# Nanobody design against Bacteroidota TsaE

The target was the tRNA threonylcarbamoyladenosine biosynthesis protein TsaE from Bacteroidota, possibly a single domain of it: MIYSLDQIDKVARKIIDDLEEHKVICVNGDMGAGKTTLIKKIGEFLGVSDAIHSPTFAIVNEYHCNDDTPMYHFDFYRITNILEAVNLGIEDYFYSNHLCFIEWSENITNLLPEKYLNINIKLTSESQREISFESYDRRK

The starting binder was a 115-residue nanobody (VHH): QVQLQESGGGLVQAGGSLRLSCAVSGIVSEIRLPYWYRQAPGKQRELVAIILPGDKLVYADSAKGRFTISRDNTKNTVYLQMDNLKPEDTAVYYCNALGLSGRYWGQGTQVTVSS

In silico complex, binder last:
């Protein structure tokens, strides 16, 4: 699916409608692809009132949706060893049954649970992106 | 409810081997990730080994090449094979598991390595 920034509302709503039972959502793409922007829009539609920022230094930020349930936003850009993530207890969030949006998940691939959603964003031009979806379920 | 019970600890000479067992009982289908931790006197509890999704095995640097984590799902048991033991490996070893309802800990088993 191709979109421009003025269509991001439609893309975010479609993602929310298509989440189904997925709680762990990896948002993949190069720096500048619009990962944090998309996560911010999704959070807005879920009723998050706080400003959403990339948690590159904090690794994870916690937000509250309109039904008061938590939403977690991760950025693993700075993770160089999977043991760093394990020592922080990151897998506890992935098994919490709350929404987890993950940037740079390739740095912690082996820590991802058996079921998760990949959202891939690729720049196709300065003003356009291509988004694709890929669900994984290894328990089947 | 899930319960974890460690066994197999004891006194061993440096260079020796031990195999620790962690019997998992209760609602065993809830368990997702099994761990071994250890805690030496006066030190913080530290990770030893994990089985991650896809049966990926991960070890702390202090355990690499000497310790092997494994599981037998037919016996609902997690193992830690410890070879070439050193006095620095002296600790209480804990089985731990992350499941759908939270994290579960065993009571621990003492391993003492004499020089």
């Amino acid at each position: 699916m191709i979109y421009s920034l003025d269509q991001i509302d439609k893309v975010a709503r479609k993602i929310i409608d298509d989440l189904e039972e997925h709680k762990v959502i990896c948002v993949n793409g190069d720096m500048g692809a619009g990962k944090t922007t998309l996560i911010k829009k999704i959070g807005e539609f879920l009723g998050v009132s706080d400003a959403i920022h990339s948690p590159t230094f904090a690794i994870v930020n916690e937000y509250h949706c309109n039904d008061d349930t938590p939403m977690y936003h991760f950025d693993f850009y700075r993770i160089t060893n999977i043991l760093e993530a394990v020592n922080l207890g990151i897998e506890d969030y992935f098994y919490s049954n709350h929404l987890c949006f993950i940037e740079w998940s390739e740095n912690i691939t082996n820590l991802l649970p058996e079921k998760y959603l990949n959202i891939n964003i690729k720049l196709t031009s300065e003003s356009q992106r291509e988004i694709s979806f890929e669900s994984y379920d290894r328990r089947k | 409810q899930v319960q974890l019970q460690e066994s197999g600890g004891g006194l061993v000479q440096a260079g020796g081997s031990l195999r620790l067992s962690c019997a998992v009982s209760g609602i065993v289908s809830e368990i997702r990730l099994p761990y071994w931790y250890r805690q030496a006197p006066g030190k913080q509890r530290e990770l030893v080994a994990i089985i991650l999704p896809g049966d990926k095995l991960v070890y702390a640097d202090s355990a690499k090449g000497r310790f092997t984590i494994s599981r037998d799902n037919t016996k609902n048991t997690v193992y830690l094979q410890m070879d070439n033991l050193k006095p620095e490996d002296t600790a209480v070893y804990y089985c731990n598991a992350l499941g759908l309802s939270g994290r579960y800990w065993g009571q621990g088993t003492q391993v003492t390595v004499s020089s």

The site spanned helical target residues, including Leu83, Glu91, Asp92, Tyr95, Asn110 and Leu111, and the loops beside them. Initially, the binder's Arg32, Leu33, Tyr35, Leu98 and Arg103 gathered around the target's Glu91, Asp92 and Tyr95, while CDR2 lay against its Leu83, Asn110 and Leu111. Residues are numbered sequentially along each chain, without an antibody numbering scheme.

Nothing was tested in the laboratory: every structure and every effect on binding was computed.

## CDR3 and CDR2 around the target's Tyr95

Following Leu100Arg in the binder's CDR3, the complex was predicted to be far less stable. Leu100 had only grazed the target's Tyr95, yet with arginine the binder could no longer be placed reliably. A positive charge near the target's Arg139 may have been unfavorable, though the contacts did not establish a cause. The starting design remained the running best.

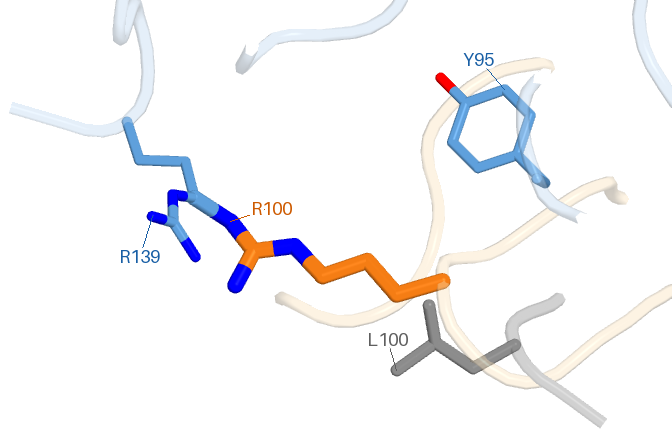
Leu100Arg beside the target's Tyr95 and Arg139, with the old side chain in gray, the new one in orange and target residues in blue. Each close-up shows one of several predicted models, with close polar atoms joined by dashes; some don't hold up in repeat predictions, and the text doesn't count them.

With Pro53Val in CDR2, the binder appeared in the model to bind more tightly, and this became the running best. Proline had only brushed the target's Tyr95, Asn110 and the Leu112 to Glu114 loop. Valine rested against the target's Arg138 and hydrogen-bonded through its backbone to Asn110, plausibly helped by the backbone NH that proline lacks. Elsewhere, the binder's Arg32 gained a salt bridge to the target's Glu114 and Leu100 settled against Tyr95, while Leu98 lost contact with Asp92.

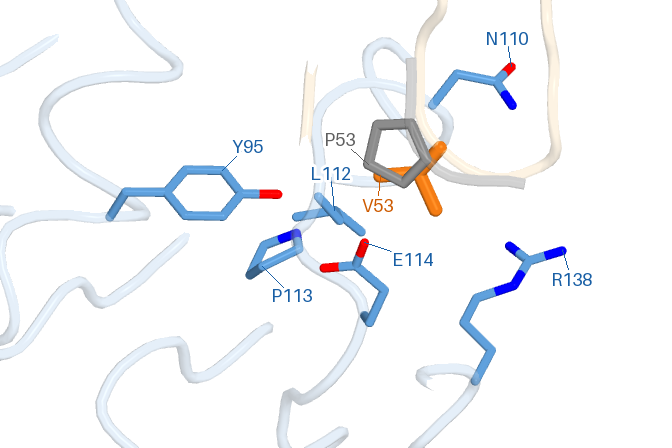
Pro53Val with the target's Tyr95, Asn110, Glu114 and Arg138.

Val53Ser, compared with the running best, produced looser predicted binding. Serine kept the backbone bonds to the target's Asn110 and added hydrogen bonds to that residue's backbone and to Arg138. These probably did not repay the loss of valine's nonpolar surface, since a hydroxyl must give up water to bond at an interface. Valine stayed.

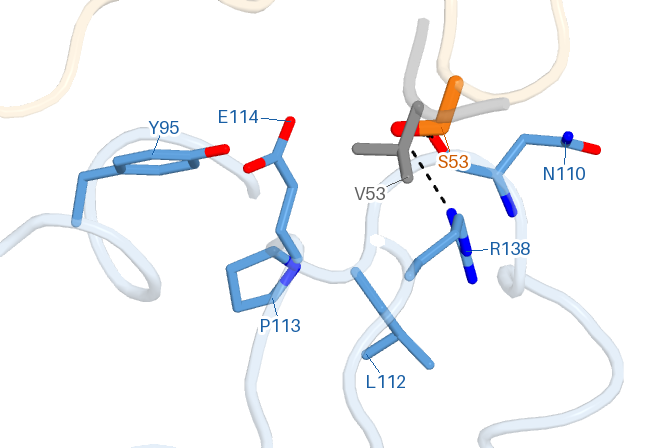
Val53Ser with the target's Asn110, Leu112 and Arg138.

Leu57Pro probably left the binder holding the target more tightly, according to the prediction, and was carried forward. Neither residue made a lasting contact with the target, so the contacts did not explain the gain. Proline restricts the backbone and may have steadied the end of CDR2.

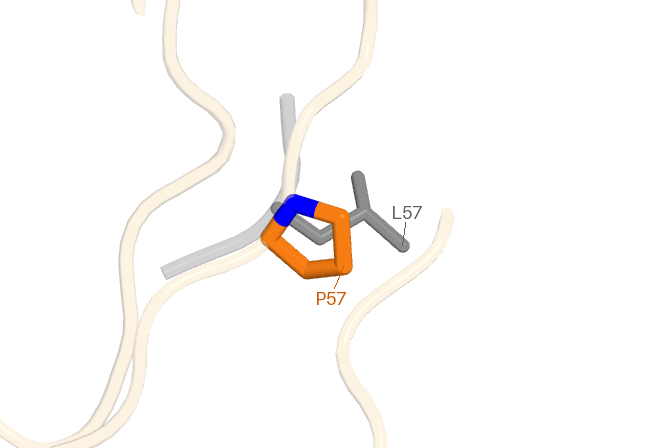
Leu57Pro, with no target residue close enough to be drawn.

## The target's Glu91 and the edge of CDR2

Following Leu33Val in CDR1, the modelled complex was less stable. Leucine had lain against the target's Glu91, whereas the shorter valine touched Tyr95 instead. The binder's Val53 also lost its backbone bonds to the target's Asn110, Leu52 left Ile82, and Arg32 came near the like-charged Arg139. Shortening this side chain seemed to shift the binder on the site, and leucine was kept.

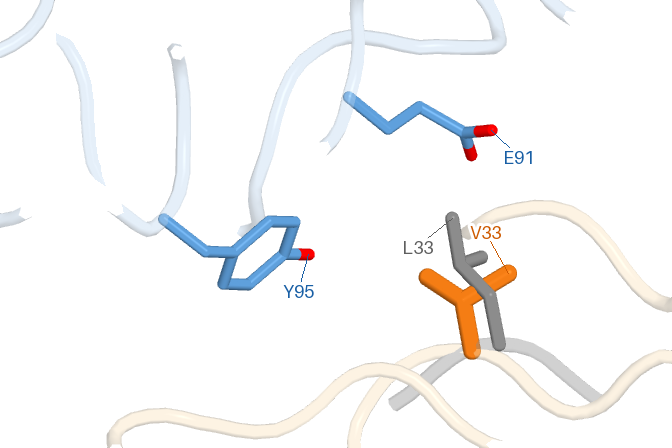
Leu33Val with the target's Glu91 and Tyr95.

With Gly54Arg + Leu98Val, the binder was predicted to bind far less tightly, and neither change was kept. Gly54 had made no persistent target contact, while Leu98 had leaned on the target's Glu91 and Tyr95. The variant had no dependable binding position. Losing glycine's flexibility in CDR2 or leucine's reach in CDR3 could each have been responsible.

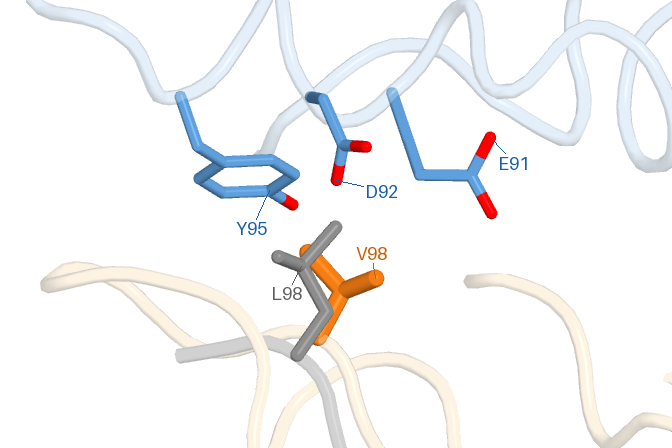
Leu98Val with the target's Glu91, Asp92 and Tyr95.

Lys56Tyr in CDR2 produced computed binding about equivalent to that of the running best, which stayed unchanged. Tyrosine rested against the target's Asn110 as lysine had, although the binder's Ile50 lost touch with the target's Val86. The positive charge at position 56 seemed to contribute little.

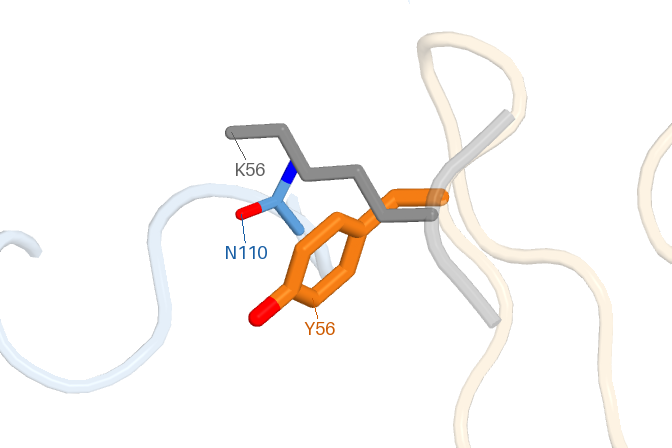
Lys56Tyr beside the target's Asn110.

Tyr35Trp probably left the binder with a much weaker predicted hold, and was dropped. The tyrosine hydroxyl had hydrogen-bonded to the target's Glu91, and with tryptophan no trustworthy arrangement of the complex emerged. The broader indole ring may have been unable to fit while presenting its own donor to the carboxylate.

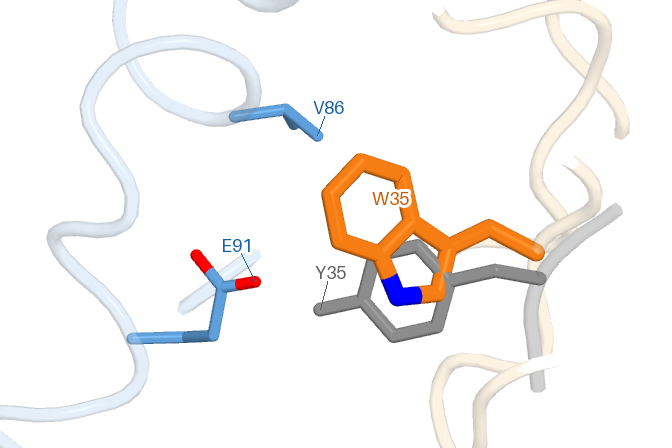
Tyr35Trp with the target's Val86 and Glu91.

## CDR2 along the target's Asn110

Following Val53Arg, the complex was computed to be less stable, so valine stayed. Arginine preserved the backbone bonds to the target's Asn110, reached Pro113 and formed a salt bridge with Glu114. It also gave up valine's close fit against Asn110 and brought its charge near the target's Arg138, which may have outweighed the new bridge.

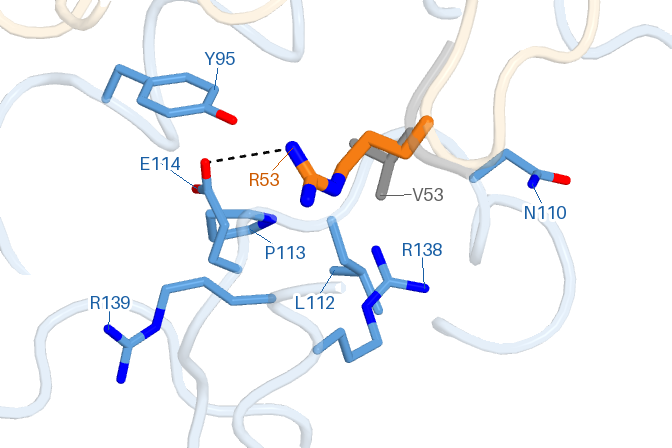
Val53Arg with the target's Asn110, Pro113, Glu114 and Arg138.

With Lys56Leu, the binder appeared in the model to bind about as tightly, and lysine was retained. Leucine made the same kind of contact with the target's Asn110. Charged, aromatic and aliphatic side chains had now performed alike, suggesting that this contact was undemanding.

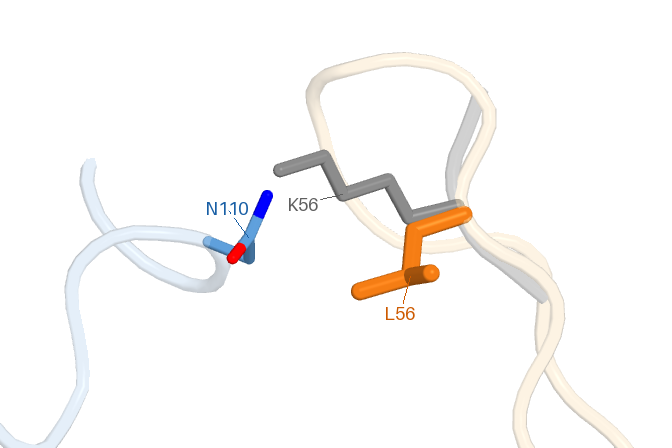
Lys56Leu beside the target's Asn110.

Val53Pro + Leu100Pro, compared with the running best, produced far looser predicted binding and was discarded. Pro53 still touched the target's Asn110 but lost the backbone hydrogen bonds, and Pro100 only skimmed the target's Tyr95, where leucine had sat firmly. A new contact between the binder's Tyr35 and the target's Val86 did not compensate. The result agreed with the earlier preference for valine over proline at 53, but each change's share was unknown.

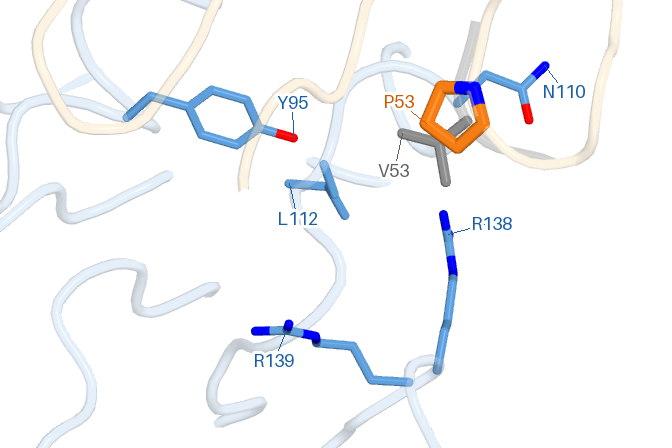
Val53Pro with the target's Tyr95, Asn110, Leu112 and Arg138.

Val53Phe + Val58Ala probably left the binder binding more tightly, as modelled, and the pair entered the running best. Phenylalanine kept the backbone bonds to the target's Asn110 and extended the contact to Leu111, Leu112 and Arg138. Ala58 still touched the target's Leu83, while the binder's framework Leu47 now met Leu83 and Val86, and Tyr35 met Val86. The ring may have covered more nonpolar surface, and alanine may have allowed a closer approach, but neither was tried alone.

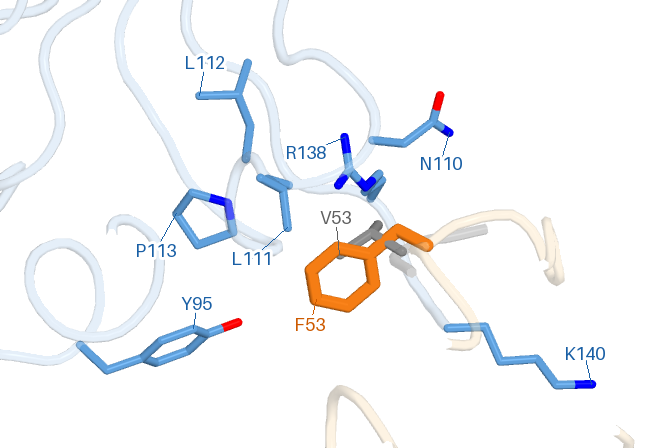
Val53Phe with the target's Asn110, Leu111, Leu112 and Arg138.

Following Leu52Ile, the predicted complex was far less stable, and leucine stayed. Isoleucine still touched the target's Asn110 and Leu111 but no longer reached Ile82. The neighboring binder residue Phe53 lost part of its backbone bonding to Asn110 and its contacts with Leu111 and Leu112. The two side chains are the same size, so branching closer to the backbone probably disturbed the loop's fit.

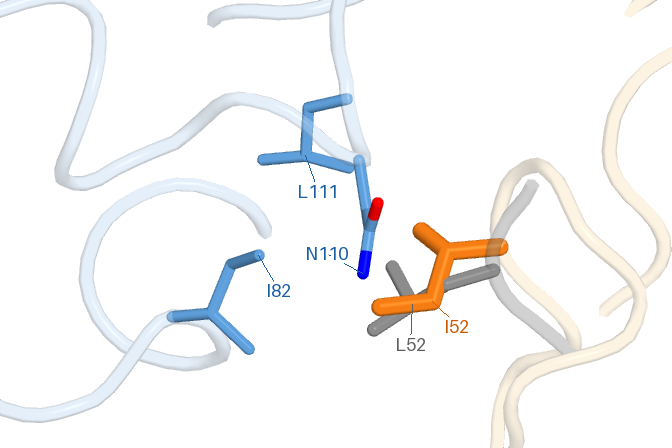
Leu52Ile with the target's Ile82, Asn110 and Leu111.

## Around the target's Glu91, Tyr95 and Glu114

With Tyr35Phe, the binder was predicted to bind far less tightly, and the change was rejected. The ring still lay against the target's Val86, but the hydrogen bond to Glu91 disappeared with the hydroxyl. So large a loss from so small a change suggested that this carboxylate needed a polar partner.

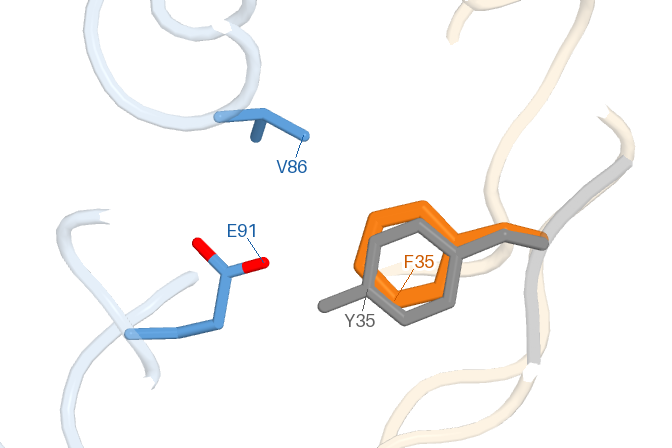
Tyr35Phe with the target's Val86 and Glu91.

Leu98Lys, compared with the running best, produced much looser computed binding and was not kept. Leucine had fitted against the target's Glu91 and Tyr95, whereas the lysine variant could not be positioned with any certainty. Although the target's Glu91 and Asp92 are acidic, this spot seemed to call for nonpolar bulk, perhaps because the binder's Arg103 already paired with them.

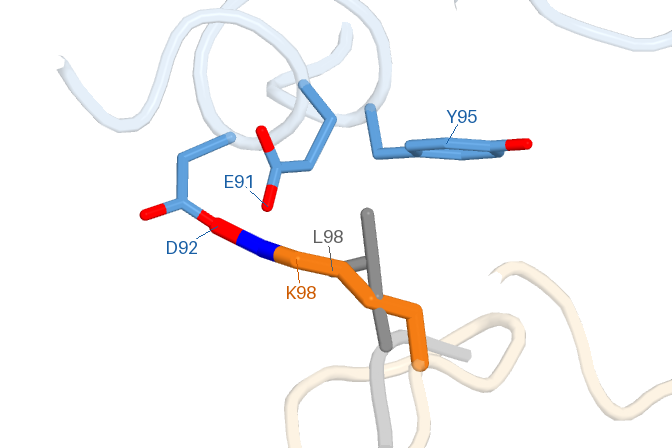
Leu98Lys with the target's Glu91, Asp92 and Tyr95.

Tyr35Arg probably left the binder's predicted grip about the same, so tyrosine remained. Arginine replaced the hydrogen bond to the target's Glu91 with a salt bridge and gave up the Val86 contact. The binder's Leu33 gained contact with the target's Leu111, while Leu100 left Tyr95. Set beside phenylalanine and tryptophan, this suggested that a well-placed donor for Glu91 mattered more than an aromatic ring.

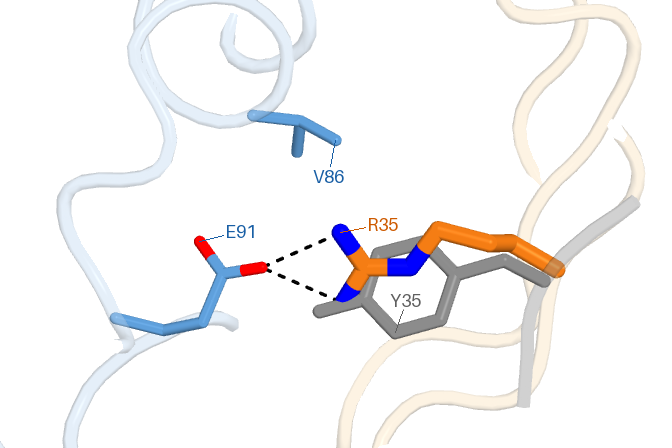
Tyr35Arg with the target's Val86 and Glu91.

Following Arg32His + Leu100Val, the modelled complex was far less stable, and neither change was adopted. Histidine stayed against the target's Tyr95 but offered Glu114 only a hydrogen bond in place of arginine's salt bridge. Val100 made only glancing contact with Tyr95. Both shorter side chains gave something up, so the loss could not be assigned to either.

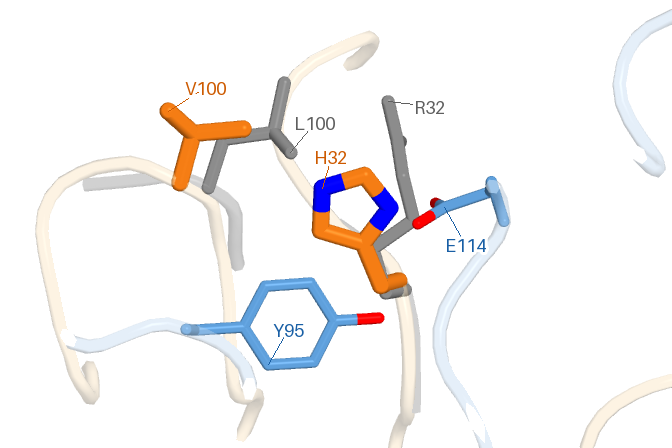
Arg32His + Leu100Val with the target's Tyr95 and Glu114.

With Phe53Arg, the binder appeared in the model to bind far less tightly, and phenylalanine stayed. Arginine kept the backbone bonds to the target's Asn110, hydrogen-bonded to the backbone of Leu112 and Pro113, and formed a salt bridge with Glu114. However, it lost the ring's nonpolar contacts with Leu111, Leu112 and Arg138, and sat near Arg138's positive charge. As with serine, added polar bonds apparently could not replace hydrophobic contact.

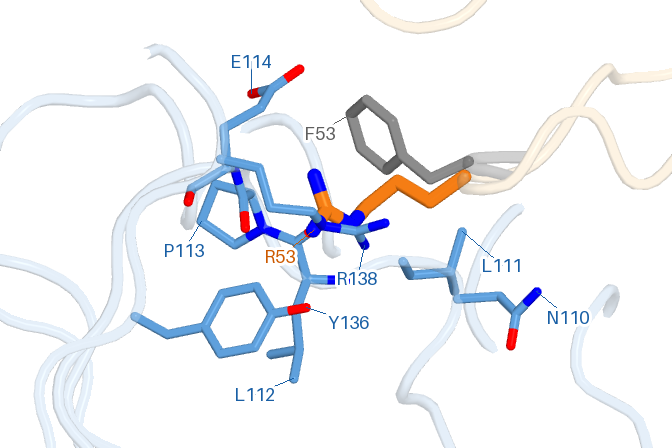
Phe53Arg with the target's Asn110, Leu111, Leu112, Glu114 and Arg138.

## What the site asks of a binder

The best design overall came from the Val53Phe + Val58Ala trial and differed from the start by Pro53Phe + Leu57Pro + Val58Ala. Its interface was modelled with confidence, and its predicted binding was far stronger than the starting design's.

Its sequence was: QVQLQESGGGLVQAGGSLRLSCAVSGIVSEIRLPYWYRQAPGKQRELVAIILFGDKPAYADSAKGRFTISRDNTKNTVYLQMDNLKPEDTAVYYCNALGLSGRYWGQGTQVTVSS

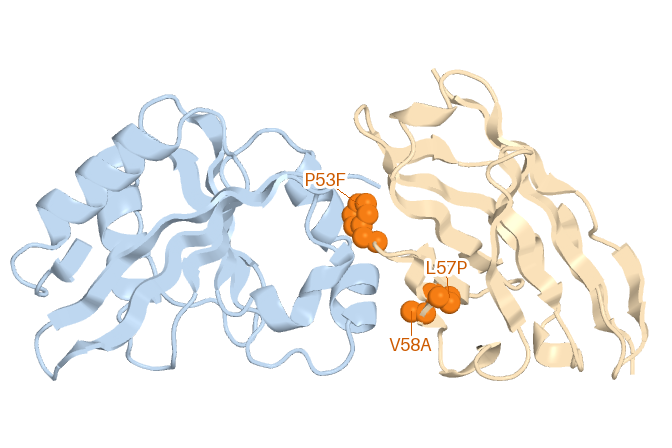
The whole final complex, with the target in pale blue, the binder in pale orange and the side chains that differ from the start as orange spheres.

Along the target's Asn110 to Leu112 stretch, the predictions favored leucine at binder position 52 and, at 53, a hydrophobic residue whose backbone could hydrogen-bond to Asn110. They also favored proline at 57, for reasons the contacts did not reveal. Position 56 was tolerant, and alanine at 58 succeeded alongside Phe53, with Leu47 and Ile50 completing the cover over the target's Leu83 and Val86.

Around the target's Glu91 and Tyr95, the predictions favored tyrosine or arginine at binder position 35 as a donor to Glu91, with leucines at 33, 98 and 100. The best design also paired its Arg32 with the target's Glu114 and its Arg103 with Glu91 and Asp92, though neither arginine was changed alone.

The predictions argued against proline, serine or arginine at binder position 53, phenylalanine or tryptophan at 35, valine at 33, isoleucine at 52, and a positive charge at 98 or 100.